Student: The target is peptidyl-prolyl cis-trans isomerase: MEPFTFLLASAFFATSAHAALPAAEVVATTATVVATSAARKVETLPSGVRVQHTFKGAGAHPTASDTVKVHYRGTLPDGSEFDSSHRRGKPIALPLSRVVKCWTDGVQTMQVGGKATLTCPSDTAYGQRGVPGSIPPNSVLKFDIELLSIGSDQ

The starting minibinder is: MGELLEELYELLEALIAAFGRENPEEAFAETKKGMKVIARMIGFDAPDPEERRADRRAFYEVMLDQLDEAVEEDPSLEPFRERIDAIRRRVR

In silico complex, binder last:
């Protein structure tokens, strides 16, 4: 694997060069890197929930009373996955007013089309009880969330 | 009641088997595990009785909507719609 195909070949140089294409590809790659870097800032919410946006999106922010449609992946502190909508092959619609506080607070910072990683203190997630057989007591959890839409059928 | 949850699990198991997944037992086990996480996420066992009742209704509605969506995407699953509707009628 040549250095050109290392990062930029995931994006860039399997194709025959047109003179204009190399310039356009560099500009597009630069814009993607800048957008990704800006989206990686971490917010810490009053609840202790940390939000790292990995892609901002451009749509509306949901409110606590909204239903949101998401893809998500949940991981334990050791990195093992305890749940994923991707593994089930379908997103899920969840009412933000009735989910764990980590999601209620964290997903409101997201925009439709956006992606974020939420880091959930255990008291904003499953607490001392955990989820038997799945999530140990007092687990700090990470959720990678993609916000697909706001509203149950939108 | 715990009987409604068992009926939902039985419906889910049957629907997964009919969907034609390569390994339906594993698919059911993984889905059931995810349902337990979602049940805890929505507060299925919330300590306040009024919240618990509303949260359990929300949980069942979320699960039944997922099953309706599966039936809409695969016409061969249409026979399951009556069972979905039967459970939904028992959700308050």
């Amino acid at each position: 694997m040549e250095p050109f195909t290392f990062l930029l070949a995931s994006a860039f140089f399997a194709t025959s060069a047109h003179a204009a294409l190399p310039a356009a590809e560099v500009v597009a790659t630069t814009a993607t890197v800048v957008a990704t870097s800006a989206a990686r800032k971490v917010e810490t919410l009053p609840s202790g929930v940390r939000v790292q946006h990995t892609f901002k999106g451009a749509g509306a922010h949901p409110t606590a009373s909204d239903t949101v449609k998401v893809h998500y992946r949940g991981t334990l502190p050791d990195g093992s996955e305890f749940d994923s909508s991707h593994r089930r092959g379908k997103p899920i619609a969840l009412p933000l007013s009735r989910v764990v506080k980590c999601w209620t607070d964290g997903v409101q910072t997201m925009q439709v089309g956006g992606k974020a990683t939420l880091t959930c203190p255990s008291d904003t997630a499953y607490g001392q009880r955990g989820v038997p057989g799945s999530i140990p007591p007092n687990s700090v959890l990470k959720f990678d969330i993609e916000l697909l839409s706001i509203g149950s059928d939108q | 009641m715990g009987e409604l949850l068992e009926e939902l699990y039985e419906l889910l198991e049957a629907l997964i088997a009919a969907f034609g997944r390569e390994n339906p037992e594993e698919a059911f086990a993984e889905t059931k595990k995810g349902m337990k996480v979602i049940a805890r996420m929505i507060g299925f066992d919330a300590p306040d009785p009024e919240e618990r009742r509303a949260d359990r209704r929300a949980f069942y509605e979320v699960m039944l909507d997922q099953l309706d969506e599966a039936v809409e995407e695969d016409p061969s699953l249409e026979p399951f719609r009556e069972r979905i509707d039967a459970i939904r009628r028992r959700v308050r």

Tutor: However plausible, the structures and binding effects here are predictions, not measurements.

Student: What does Arg40→Gly do in the binder's second helix?

Tutor: It is expected to help greatly, and becomes the current lead. Arginine lies against target Tyr126 and Val131 and hydrogen-bonds to the Gly130 backbone, but sits near the target's positive Arg129. Glycine gives up nearly all that contact, while binder Met41 now reaches target Phe143. Less repulsion and a better-seated methionine probably outweigh the loss.

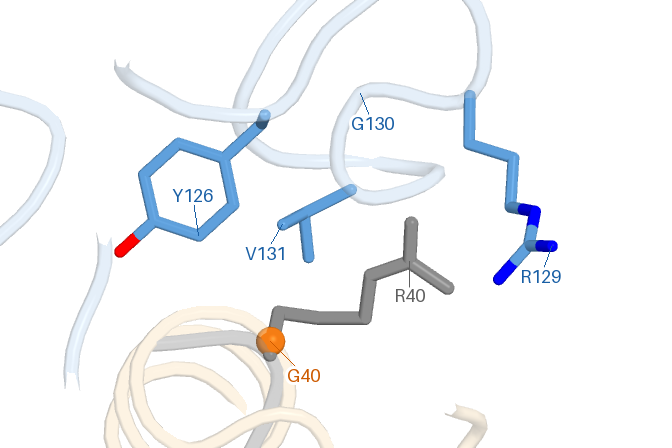
Arg40→Gly beside target Tyr126, Arg129 and Val131, with the old side chain gray, the new orange and the target blue. Here and below, any dashes link polar atoms that lie close in one sampled model; the discussion ignores those that don't recur across predictions.

Student: And Ala58→Glu, in the third helix?

Tutor: Predicted affinity is lower. Glutamate keeps alanine's contact with target Arg98 and adds Pro95, but forms no salt bridge. Binder Val62 also loses target Leu94, suggesting that the longer side chain disturbs nearby packing.

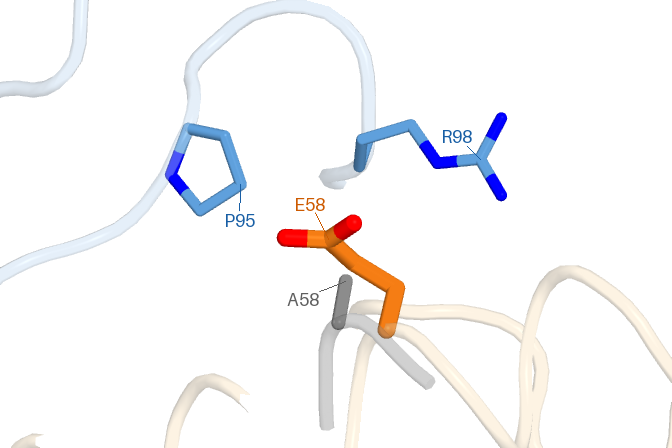
Ala58→Glu with target Pro95 and Arg98.

Student: What about Ala54→Phe with Asp55→Arg?

Tutor: The pair is expected to hurt. Position 54 only grazes target Arg98 either way. Position 55 trades its salt bridge with Arg98 for packing and a backbone hydrogen bond, bringing like charges together. Binder Glu51 picks up a bridge to that arginine, but Met41 loses target Tyr126. The charge reversal is a plausible cause, though it isn't isolated.

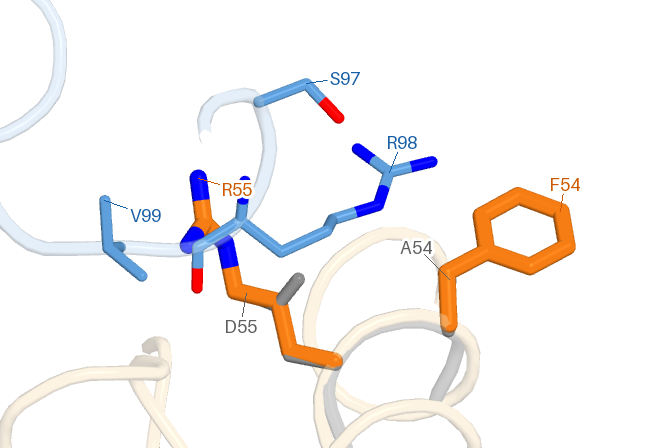
Ala54→Phe and Asp55→Arg near target Arg98, with the old binder laid onto the new pose.

Student: How does Gly40→Arg with Val62→Ile fare?

Tutor: Predicted affinity is far lower. Isoleucine keeps valine's contacts with target Ile92 and Leu94 and adds Pro95. However, arginine returns beside target Arg129, and binder Met41 loses target Phe143. The first round suggests arginine could explain the drop, leaving isoleucine's effect unknown.

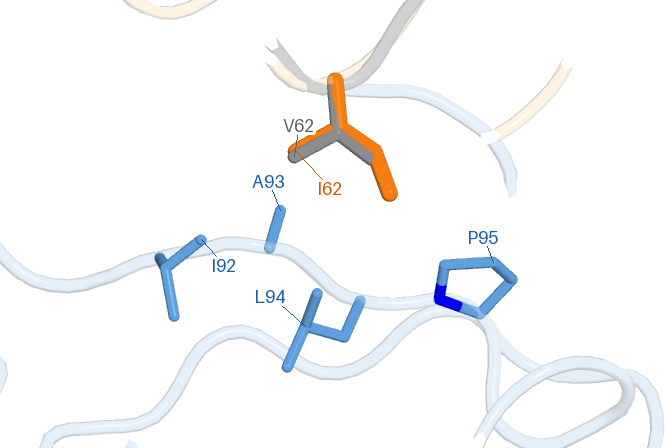
Val62→Ile near target Ile92, Leu94 and Pro95, with the old binder laid onto the new pose.

Student: What happens with Ile38→Tyr, in the second helix?

Tutor: It is expected to hurt badly. Isoleucine makes a hydrophobic contact with target Ile92, where a bulky ring with a polar tip may not fit. The variant can't be placed reliably, so tyrosine's contacts are unknown.

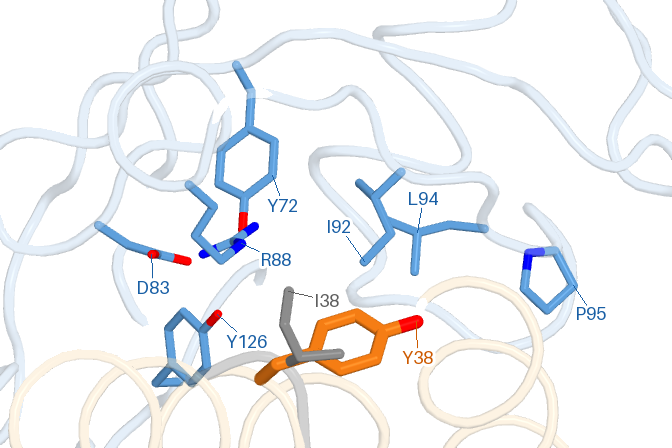
Ile38→Tyr laid onto the earlier pose, near target Tyr72, Ile92 and Leu94.

Student: And Gln66→Glu, in the third helix?

Tutor: Predicted affinity falls. Glutamine rests against target Ile92, whereas glutamate merely brushes target Lys90. Their shapes are similar, so a neutral amide probably suits that hydrophobic neighbor better than a charge, which prefers water.

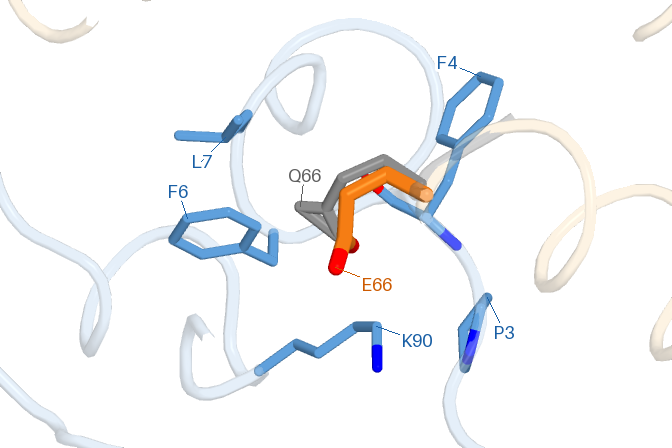
Gln66→Glu with target Phe4, Phe6 and Lys90, the old binder laid onto the new pose.

Student: What does Ala54→Gln do?

Tutor: It leaves predicted affinity about the same, and isn't kept. Alanine hardly reaches target Arg98, while glutamine lies against it and forms a hydrogen bond. That bond may simply replace one with water.

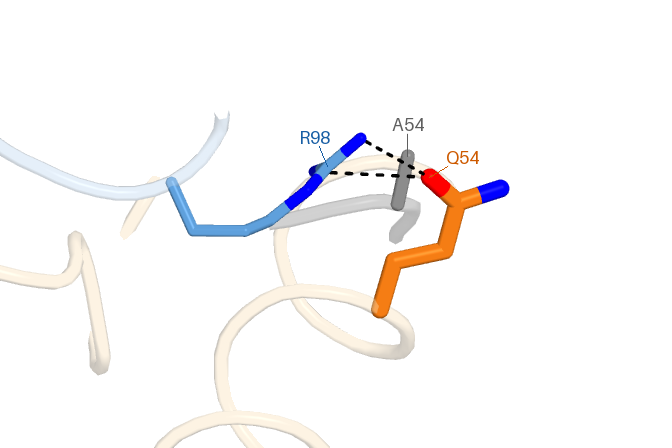
Ala54→Gln beside target Arg98.

Student: How about Leu12→Trp, in the first helix?

Tutor: This change is expected to help, and joins Gly40 in the current lead. Neither side chain has lasting contact with the target. Binder Glu69 gains a salt bridge with target Lys69, so the effect may be indirect, perhaps through how the helices settle together.

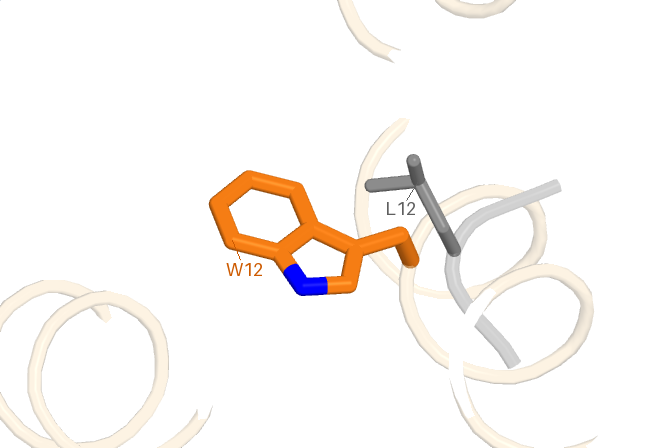
Leu12→Trp, with no target residue close enough to draw.

Student: And Met63→Ile, in the third helix?

Tutor: Predicted affinity is lower. Methionine's faint contact with target Ile92 disappears, which seems too little to explain the result. Isoleucine branches near the backbone and may suit this helix less well.

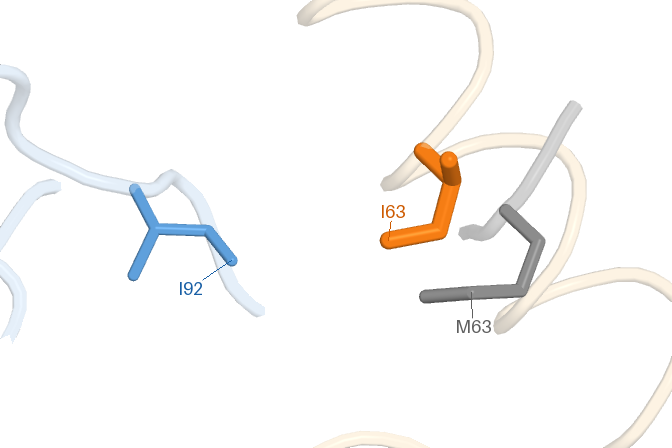
Met63→Ile beside target Ile92.

Student: What comes of Glu25→Ser, in the second helix?

Tutor: It is expected to make little difference, so the current lead stands. Neither residue steadily engages the target.

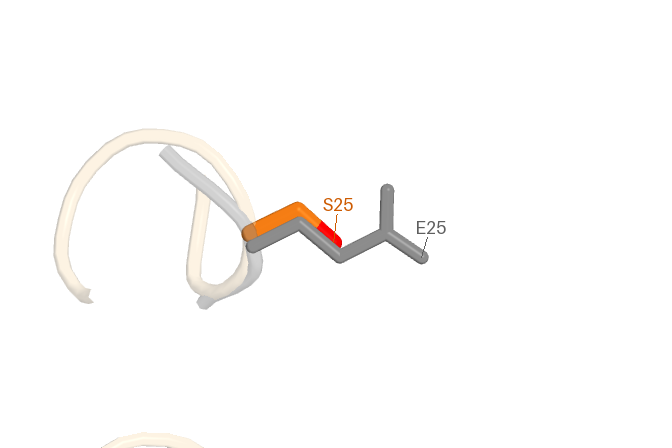
Glu25→Ser, with no target residue within drawing range.

Student: What about Ala54→Asp with Val62→Phe?

Tutor: Predicted affinity drops sharply. In the current lead, Ala54 skims target Arg98 and Val62 nestles against target Ile92 and Leu94. The variant has no dependable binding position. Phenylalanine may overcrowd that patch, but the aspartate could also contribute.

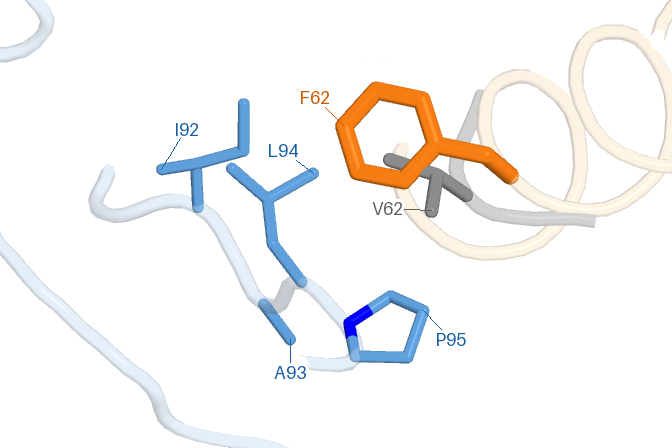
Val62→Phe with target Ile92, Leu94 and Pro95.

Student: And Pro47→Glu, in a binder loop?

Tutor: Predicted affinity is essentially unchanged, and proline stays. Neither residue holds a target contact, and the loop appears to tolerate both.

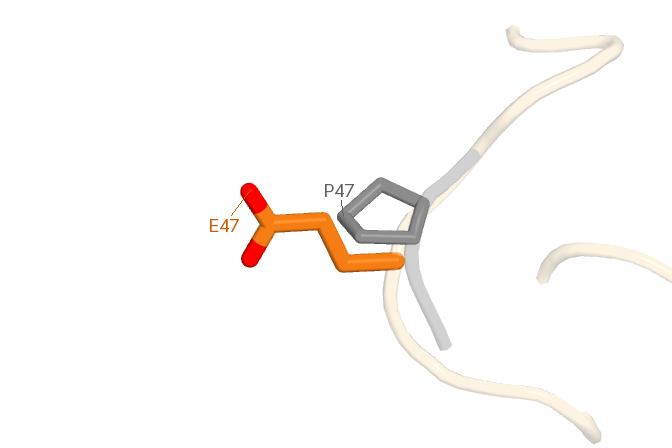
Pro47→Glu, with no target residue near enough to show.

Student: How do Gly40→Tyr and Met41→Arg do together?

Tutor: They are expected to hurt severely. Binder Met41 sits among target Val99, Val100, Trp103, Tyr126 and Phe143, with Gly40 at the edge. The variant's placement is uncertain. Arginine would put a charge in that hydrophobic pocket and tyrosine could obstruct the approach, but this round can't separate them.

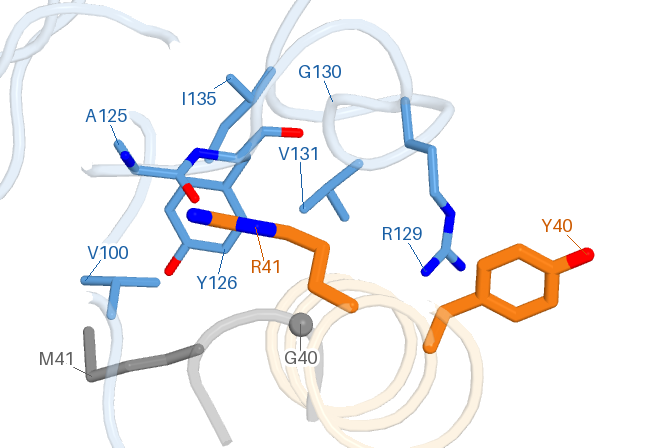
Gly40→Tyr and Met41→Arg laid onto the earlier pose, near target Val100, Tyr126 and Arg129.

Student: And Gly40→Lys with Glu73→Ile?

Tutor: Predicted affinity is much lower. No trustworthy arrangement emerges, but lysine would restore bulk and positive charge near target Arg129, and isoleucine cannot keep binder Glu73's salt bridge with target Lys90. The lysine explanation fits the other rounds at position 40, though either change may matter.

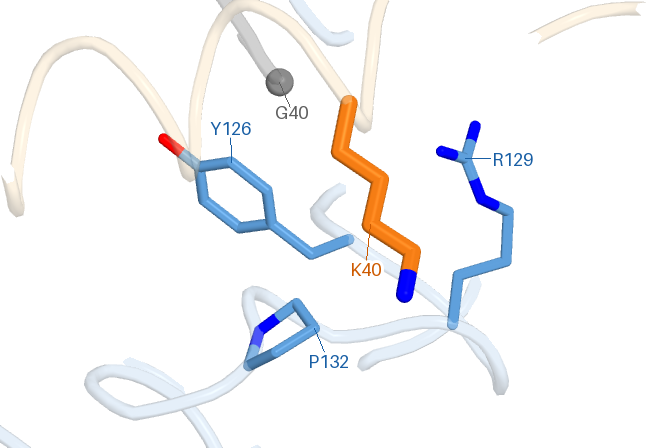
Gly40→Lys laid onto the earlier pose, near target Tyr126, Arg129 and Pro132.

Student: What about Phe19→Glu with Glu30→Tyr?

Tutor: Predicted affinity is higher, and both enter the current lead. Position 19, in the first helix, has no steady target contact either way. In the second helix, Glu30's salt bridge with target Arg87 gives way to a tyrosine lying against target Asp83, Arg87 and Arg88, hydrogen-bonding to Glu81 and the Ser84 backbone. Binder Arg21 and Thr31 also engage target Arg88. A broad ring with a hydroxyl plausibly suits this polar surface, though neither change is tried alone.

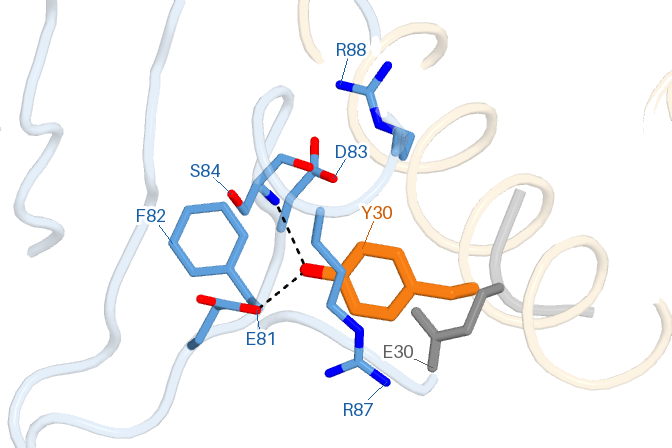
Glu30→Tyr with target Glu81, Asp83, Ser84, Arg87 and Arg88.

Student: What does Glu73→Asp do, in the third helix?

Tutor: It is expected to be about neutral, and isn't carried forward. Glu73 has no steady target contact in the current lead, while aspartate forms a salt bridge with target Lys90. Competition from water may leave that bridge worth little.

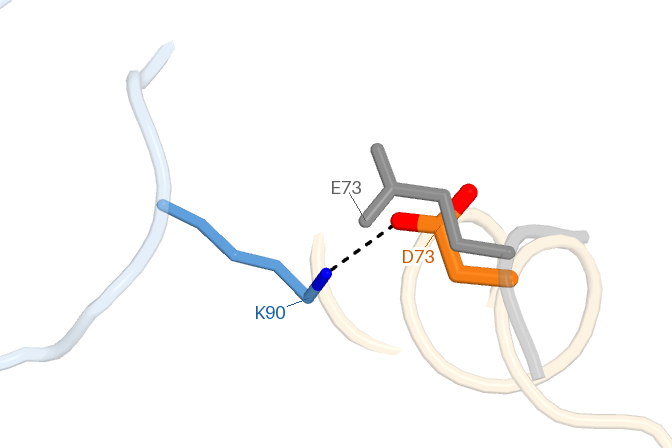
Glu73→Asp beside target Lys90.

Student: Which design comes out best overall?

Tutor: The one carrying Leu12→Trp, Phe19→Glu, Glu30→Tyr and Arg40→Gly, with predicted affinity far above the start: MGELLEELYELWEALIAAEGRENPEEAFAYTKKGMKVIAGMIGFDAPDPEERRADRRAFYEVMLDQLDEAVEEDPSLEPFRERIDAIRRRVR

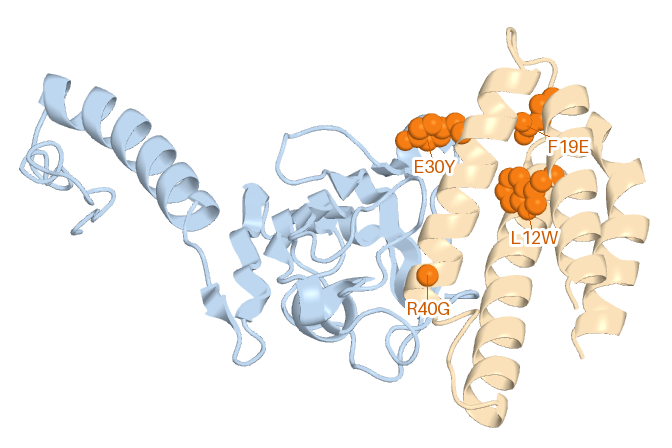
The final complex, with the target pale blue, the binder pale orange and side chains differing from the start as orange spheres.

Student: So what does this target want from a binder?

Tutor: The predictions favor a closely fitting hydrophobic center. Binder Met41 fills the pocket around target Trp103 and Phe143 and makes a backbone hydrogen bond with Val100, with glycine preferred at binder position 40. Binder Val37 rests on target Phe82, while aliphatic Ile38 and Val62 and neutral Gln66 cover target Ile92.

Around that center, they favor binder Asp55 opposite target Arg98, binder Glu69 opposite target Lys69, and binder Tyr30, introduced alongside Glu19, against target Arg87 and Arg88. Binder Trp12 is expected to help from outside the interface.

They argue against bulk or positive charge at 40, tyrosine at 38, glutamate at 58 or 66, and isoleucine at 63. Paired changes also cast doubt on arginine at 41 or 55 and phenylalanine at 62. An extra polar contact at the edge need not raise predicted affinity, so preserving the central fit comes first.